The binder covered a patch of strands and loops, with one helix alongside, on putative tick kunitz 1 from Amblyomma triste. This surface mixes tyrosines with acidic and basic side chains. All structures and binding effects described here were predicted by computer, and none was measured in a laboratory.

Target sequence: MNFLSVVAVWCLNGVVSRDETGMVQAAESNLQPQSTIAPECYLPPNLNGRYNGILYAERRIFYNATKQQCVMFVPKKTGNTTGNNFVRRKDCFEACIPESPCLKPRKGKFNGTIKGYTYYADSDYCAKAKYGKSAQFWPEYNRFHSSDECYNKCAPELPIKRKY

Starting binder, a 76-residue minibinder: MINLGGYEPEFWEIVERYYGLLIRKEYVEQLEIEFIKIFPDEVKNLSEDEKDEEFERFVKRIYQVYLEFQEENFLR

This is the structural model for those sequences.
Amino acid sequence: MNFLSVVAVWCLNGVVSRDETGMVQAAESNLQPQSTIAPECYLPPNLNGRYNGILYAERRIFYNATKQQCVMFVPKKTGNTTGNNFVRRKDCFEACIPESPCLKPRKGKFNGTIKGYTYYADSDYCAKAKYGKSAQFWPEYNRFHSSDECYNKCAPELPIKRKY
Amino acid sequence: MINLGGYEPEFWEIVERYYGLLIRKEYVEQLEIEFIKIFPDEVKNLSEDEKDEEFERFVKRIYQVYLEFQEENFLR
Repeated sequence: MNFLSVVAVWCLNGVVSRDETGMVQAAESNLQPQSTIAPECYLPPNLNGRYNGILYAERRIFYNATKQQCVMFVPKKTGNTTGNNFVRRKDCFEACIPESPCLKPRKGKFNGTIKGYTYYADSDYCAKAKYGKSAQFWPEYNRFHSSDECYNKCAPELPIKRKY
Repeated sequence: MINLGGYEPEFWEIVERYYGLLIRKEYVEQLEIEFIKIFPDEVKNLSEDEKDEEFERFVKRIYQVYLEFQEENFLR
């Protein structure tokens, strides 16, 4: 009887993508509006690292939802690094605050007369920069009048005791 | 321009000292001093803008070395 086989074939191909969505995400009626914020960002910070008794200090990042910032920390225990735990601050930005002005480019380096600072996500620091005279600044743009403001907005870290 | 690969031992010391990934204002100033100490002849011939570009490359190299160092020290 081919009728039963046809029904089975229709179901076995998973046209409804039960297999393809393995981990059932939101229901199909809940198509993401492309706000693409990763699920990890809604979890409590995972403060684990991969440090295994080696003296070299590891640095990782978590998303602080209260402050809406990607914050650097020093892991104090070894464990899985899943969830709200990132290797690079750029990874946290792209996952949790993809619209952050901290990810915006400097917008060219004019032979400019306006000095300031821009955050470079690829090397996670605030660099001196020059801009054209119509340059706009934080909060709309990745431009700051001081390095302290640039770090406080784009590259915060948990307080640690000063050592050399 | 500046050969950053030829100073690997100094990079390891700098990476360990500065963390590489988050450099506060006072640490950036000290790191720039160390950059000039390592490359005195190369920096002497650079304009202020050229020095800023090479320092940006230096910071980026420290960050790359730091990431590679983390990978080598972790179980995979």

The starting design met the target mainly through helix 4, with help from helix 2 and the loop before it. Each trial made a pair of edits to the best design so far and was compared with that design.

Trial 1 combined E8->D in helix 1 with Q70->E in helix 4, and computed binding went down. Position 8 made no lasting contact in either form. Q70 had grazed the target's Y56, E58 and R59, whereas E70, in a shifted pose, hydrogen-bonded to target Y51 but sat near the like charge of E58. Repulsion in this pose may have outweighed the new bonding.

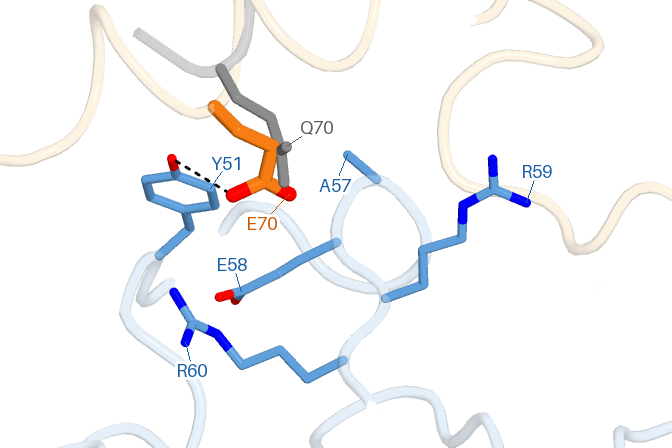
Q70->E near target Y51, E58 and R59, with the old binder laid onto the new pose, the old side chain gray, the new one orange and target residues blue. Here and below, any dashes link polar atoms that lie close in one sampled model; some don't hold up in repeat predictions, and the text doesn't count them.

Trial 2, I23->L in the loop and F69->L in helix 4, gave a large predicted loss. The backbone of I23 had hydrogen-bonded to target Y151, and F69 had rested against target Y56. The variant could not be placed reliably, so even these mild hydrophobic swaps appeared costly, though either could have been responsible.

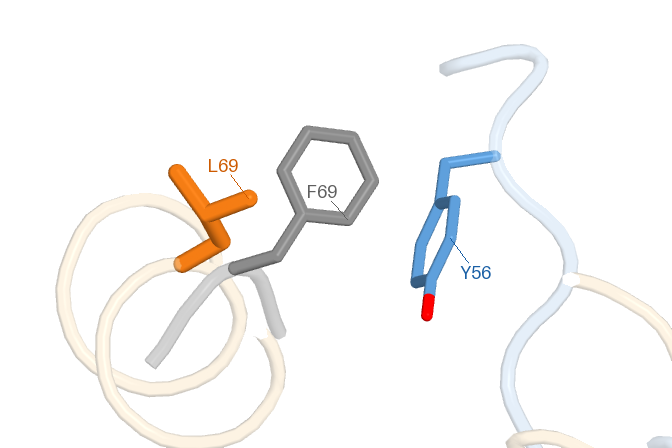
F69->L beside target Y56, with the variant laid onto the earlier design's pose.

In trial 3, D52->E and Y66->R, both in helix 4, were predicted to be tolerated. E52 lost the aspartate's salt bridge to target K128. Y66 had lain against target Y56 and hydrogen-bonded to the backbone of R59, which R66 only brushed. Binder G20 gained a backbone hydrogen bond to that arginine, perhaps compensating, and the starting design was kept.

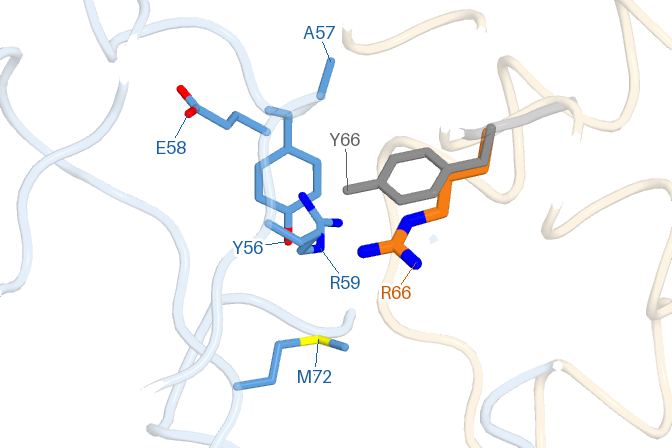
Y66->R near target Y56, E58 and R59.

Trial 4 paired I23->T with Q70->E and produced a large predicted gain. The pose shifted, and the smaller, polar T23 gave up the backbone bond to target Y151 for light contact with E157 and I160. E70 only skimmed the target's E58, R59 and V87. Elsewhere, binder R24 formed hydrogen bonds to the backbone of target S123 and D124, and binder Y19 moved from target R59 to E58, while the salt bridges to target K128 disappeared.

The benefit probably came from this reseating, since neither new side chain made much contact. Q70->E had also appeared in trial 1, which suggests a role for the threonine without isolating it. Both edits were carried forward.

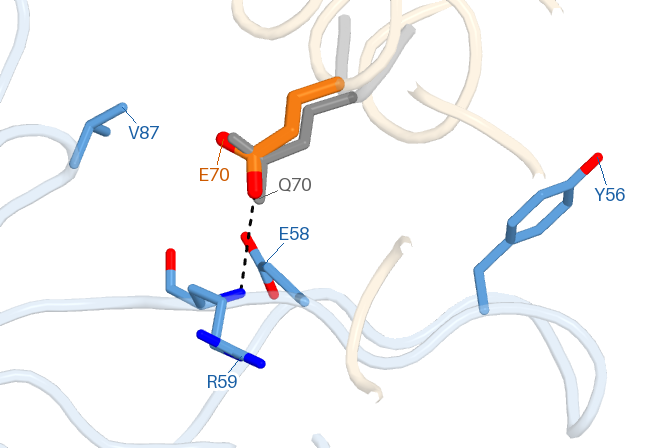
Q70->E near target Y56, E58, R59 and V87.

With D49->N and E56->L in helix 4, trial 5 left computed binding about level. N49 replaced a salt bridge to target K130 with hydrogen bonds to K130, N111 and the backbone of F110. L56 lost a salt bridge to target K107 but lay against Y120 and Y125, whose rings suit a hydrophobic neighbour. The exchanges seemingly balanced, and neither edit was kept.

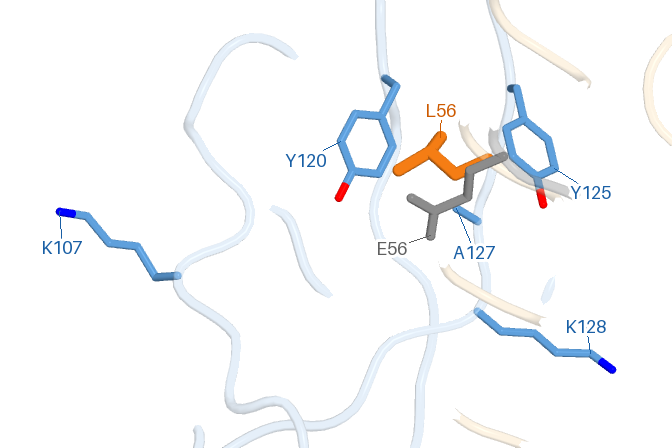
E56->L among target K107, Y120, Y125 and A127.

Trial 6 made the reversion T23->I along with E71->R in helix 4, and the result was expected to be a much weaker binder. I23 settled against target D124 in a shifted pose, and binder R24 lost its bonds to the backbone of target S123 and D124, pairing with E157 instead. R71 lost the glutamate's faint contact with target R50. Isoleucine may have displaced R24, although the charge reversal could also have contributed.

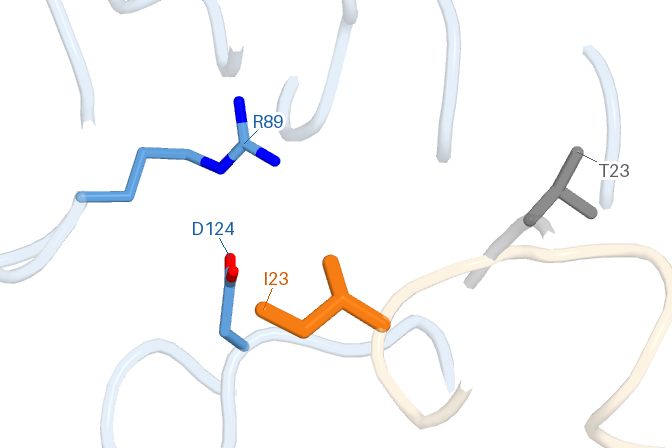
T23->I near target R89 and D124, with the old binder laid onto the new pose.

D49->V and N73->W, the helix 4 edits of trial 7, brought a predicted loss. Valine could not keep the salt bridge to target K130 or offer hydrogen bonds in its place, as asparagine had. N73 had made no lasting contact, and the bulky W73 only grazed the target's N52 and I54, apparently too little to compensate.

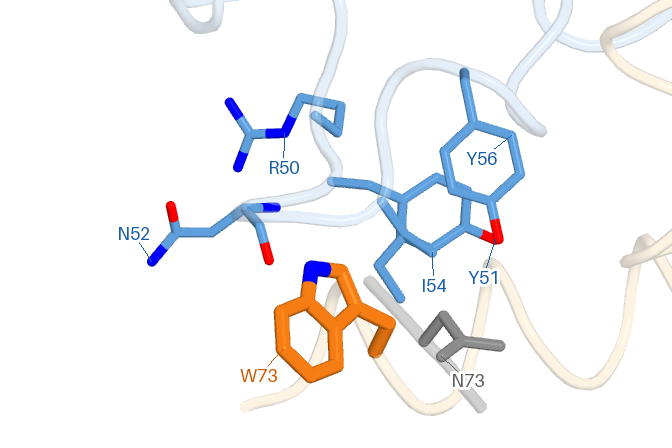
N73->W near target N52, I54 and Y56.

In trial 8, K25->L in helix 2 and E56->L were predicted to be severely damaging. K25 had formed a salt bridge with target D148 and leaned on Y151, while E56 had paired with target K107. No dependable pose emerged for the variant. Because E56->L had been tolerated in trial 5, suspicion fell on losing the lysine, or both charges together.

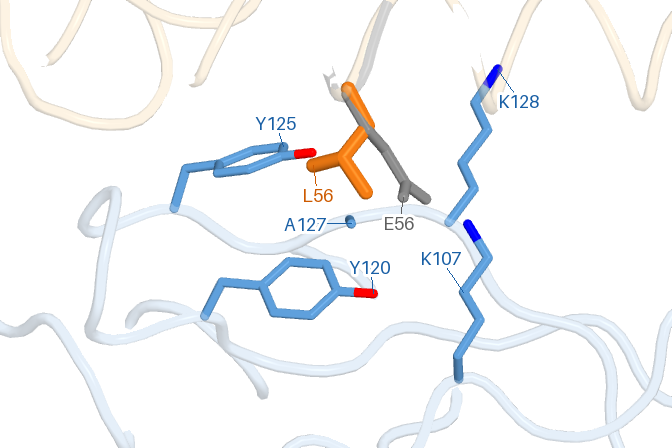
E56->L near target K107, Y120 and Y125, with the variant laid onto the earlier design's pose.

Computed binding fell sharply in trial 9, which made Y63->H and F74->Y in helix 4. Y63 had covered the target's D122, S123 and D124, but the smaller histidine made no lasting contact. F74 had touched target R50, Y51 and E58, and Y74 retained only R50. The pose shifted, plausibly because both aromatic contacts were disturbed at once.

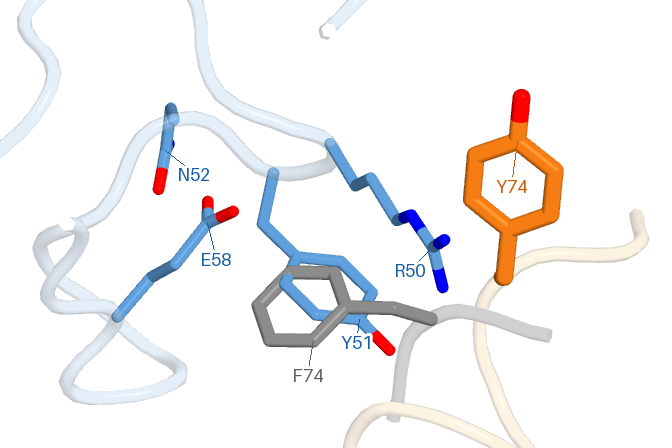
F74->Y near target R50, Y51 and E58.

Trial 10 introduced L22->E in the loop and K25->F, for a large predicted loss. The backbone of L22 had hydrogen-bonded to target R59, and phenylalanine could not reproduce the lysine's salt bridge to target D148. The variant's placement was uncertain, so its new contacts could not be read.

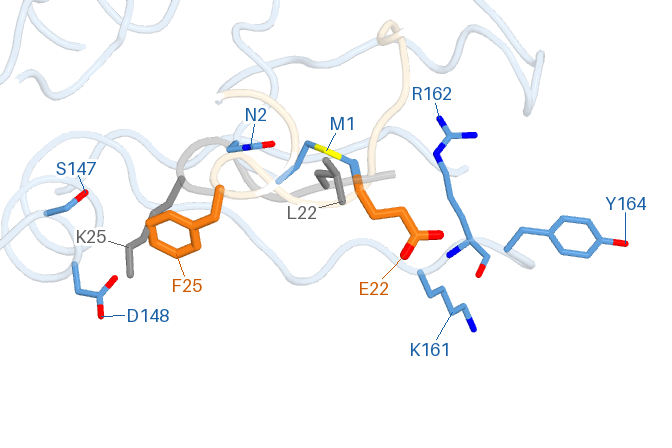
L22->E and K25->F, shown with target S147, D148, K161 and R162.

Y63->T and Y66->D were predicted to be tolerated in trial 11. T63 merely brushed the target's D122 and S123, and D66 lost the tyrosine's faint contact with target R59. New salt bridges, from binder E32 to target K128 and binder E70 to target R88, may have made up the difference. The edits were not kept, but they suggested that position 63 did not strictly need a ring.

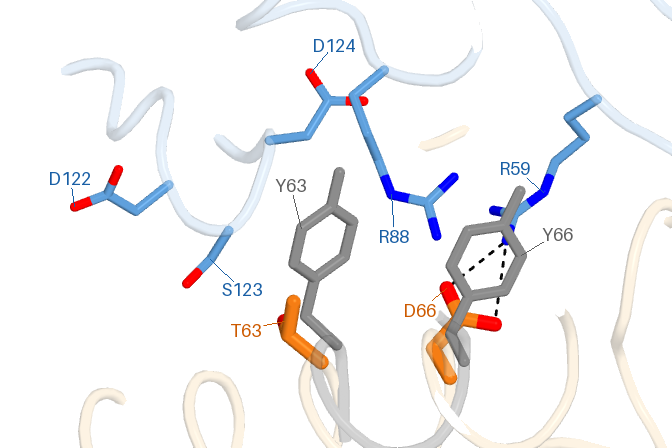
Y63->T and Y66->D near target R59, R88 and D122 to D124.

Trial 12 made P9->S in helix 1 and I62->M in helix 4, and computed binding went up. Neither position held a lasting contact with the target before or after, so the contacts did not explain the gain. An effect on the binder's own fold was possible, since serine and methionine are less constrained than the residues they replaced. This became the best design so far.

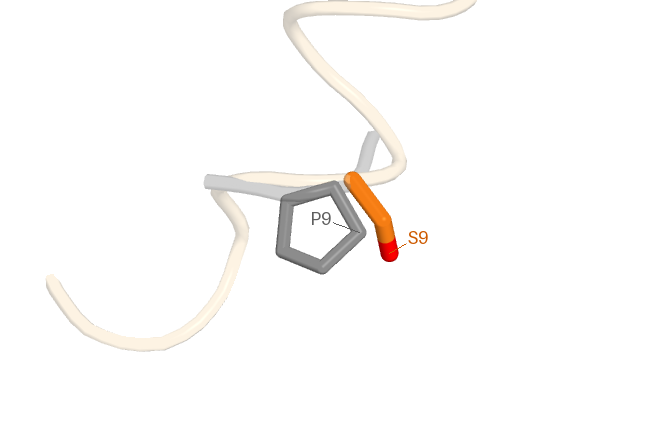
P9->S, with no target residue close enough to be drawn.

Trial 13, with Y19->V in the loop and K25->L, was expected to give a weaker binder. Y19 had lain against the target's Y56 and E58, whereas the shorter valine touched A57 and made a backbone hydrogen bond to R59. L25 still contacted target S147, D148 and Y151 but lacked the salt bridge, suggesting that the lysine's charge mattered as well as its shape.

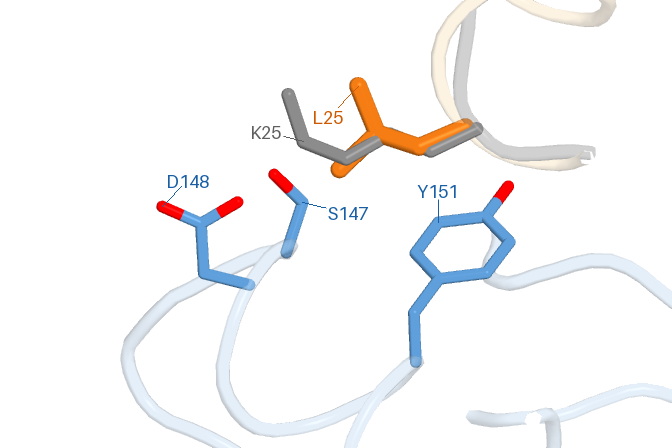
K25->L against target S147, D148 and Y151.

In trial 14, L21->Q in the loop and D52->I made little difference to computed binding. L21 had skimmed the target's R59, I160 and R162, and Q21 made a backbone hydrogen bond to R162. I52 lay against target K128, which the aspartate had hardly reached. The closer contacts brought no predicted advantage and were not carried forward.

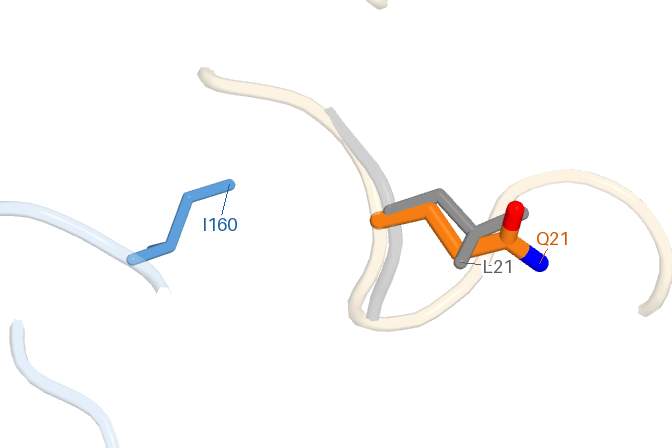
L21->Q near target I160.

G20->R in the loop and V59->I in helix 4 gave trial 15 a large predicted loss. G20 had only grazed target A57 and R59. R20 pressed against the target's Y56 and A57 and hydrogen-bonded to the backbone of L55, while binder Y19 lost its contact with Y56. I59 touched target Y125 just as valine had, so crowding by the arginine seemed the likelier cause.

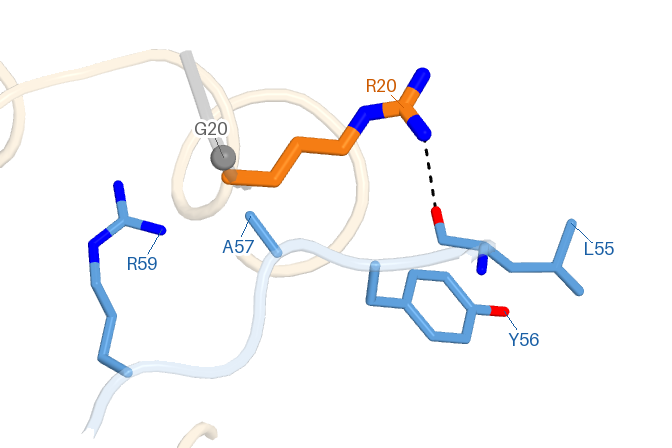
G20->R beside target L55, Y56 and A57.

Trial 16 tried G20->I with K60->Q in helix 4, a pair predicted to be damaging. Position 60 stayed in faint contact with target S123. I20 lay against the target's Y56 and A57 and made a backbone hydrogen bond to R59, but binder Y19 again parted from Y56. A large side chain here seemed to compete with the neighbouring tyrosine.

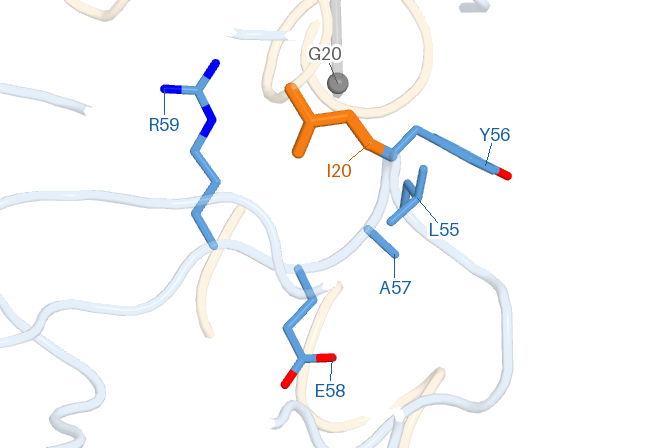
G20->I beside target Y56, A57 and R59.

For L21->F and E56->L in trial 17, computed binding was essentially unchanged. F21 turned the leucine's glancing contacts into packing against target Y51 and R162. E56 had only skimmed the target in this design, and L56 again rested on target Y120 and Y125. The added hydrophobic contact gave no predicted gain, and the edits were dropped.

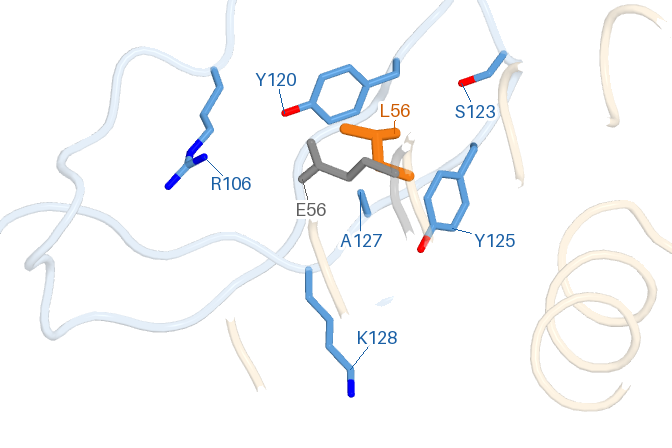
E56->L near target Y120, Y125 and K128.

Trial 18 made T23->D and Y63->E, and the variant was expected to be a far weaker binder. T23 had rested against target E157, and D23 put a like charge beside it. E63 kept contact with target S123 but lost the flanking D122 and D124. Both edits brought acids to acidic surface, making repulsion a likely explanation.

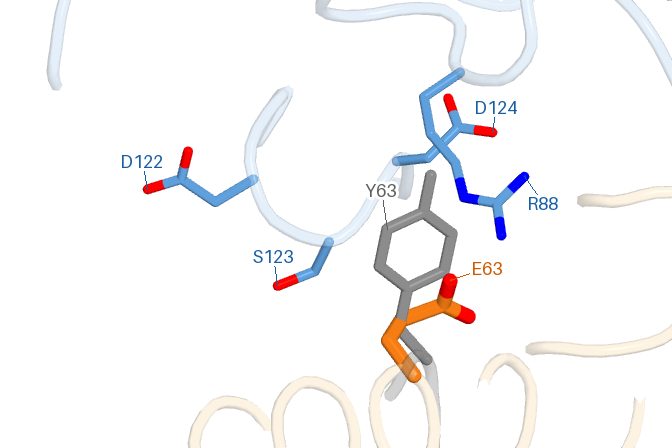
Y63->E near target R88, D122, S123 and D124.

The best design overall came from trial 12 and carried P9->S, I23->T, I62->M and Q70->E. It had a confidently modelled interface and was predicted to bind far more strongly than the start.

Final binder: MINLGGYESEFWEIVERYYGLLTRKEYVEQLEIEFIKIFPDEVKNLSEDEKDEEFERFVKRMYQVYLEFEEENFLR

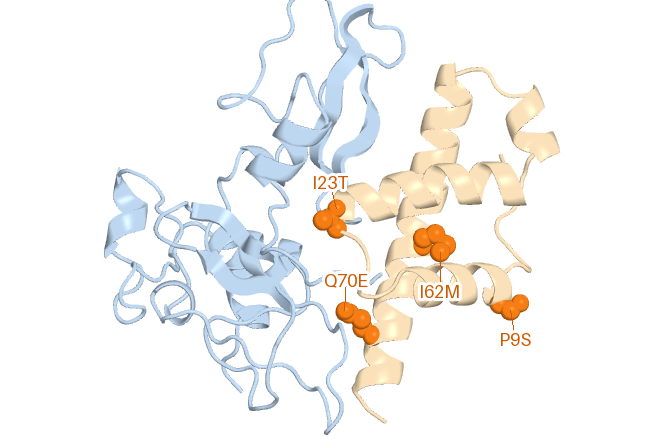
The whole final complex, with the target pale blue, the binder pale orange and side chains that differ from the start as orange spheres.

Although the edits were all made in pairs, the predictions favored a recognizable pattern. Against the target's acidic residues, they favored basic side chains in helix 2: binder R24 at target D124 and the neighbouring backbone, and binder K25 at target D148 and Y151. Just before these, they favored the small, neutral T23 beside target E157. Around the target's Y56 and E58, they favored the aromatic binder residues Y19, F69 and F74, with G20 leaving room.

The modelled interface also rested on binder V28 and V59 against target Y125, binder Y63 over target D122 to D124, and binder L67 against target R88. Binder E26 paired with target R162 and binder D49 with target K130, where asparagine also served. Binder positions 21, 52, 56 and 66 accepted varied chemistry. The predictions argued against bulk at binder position 20, hydrophobic replacements for K25, and acids at positions 23 and 63.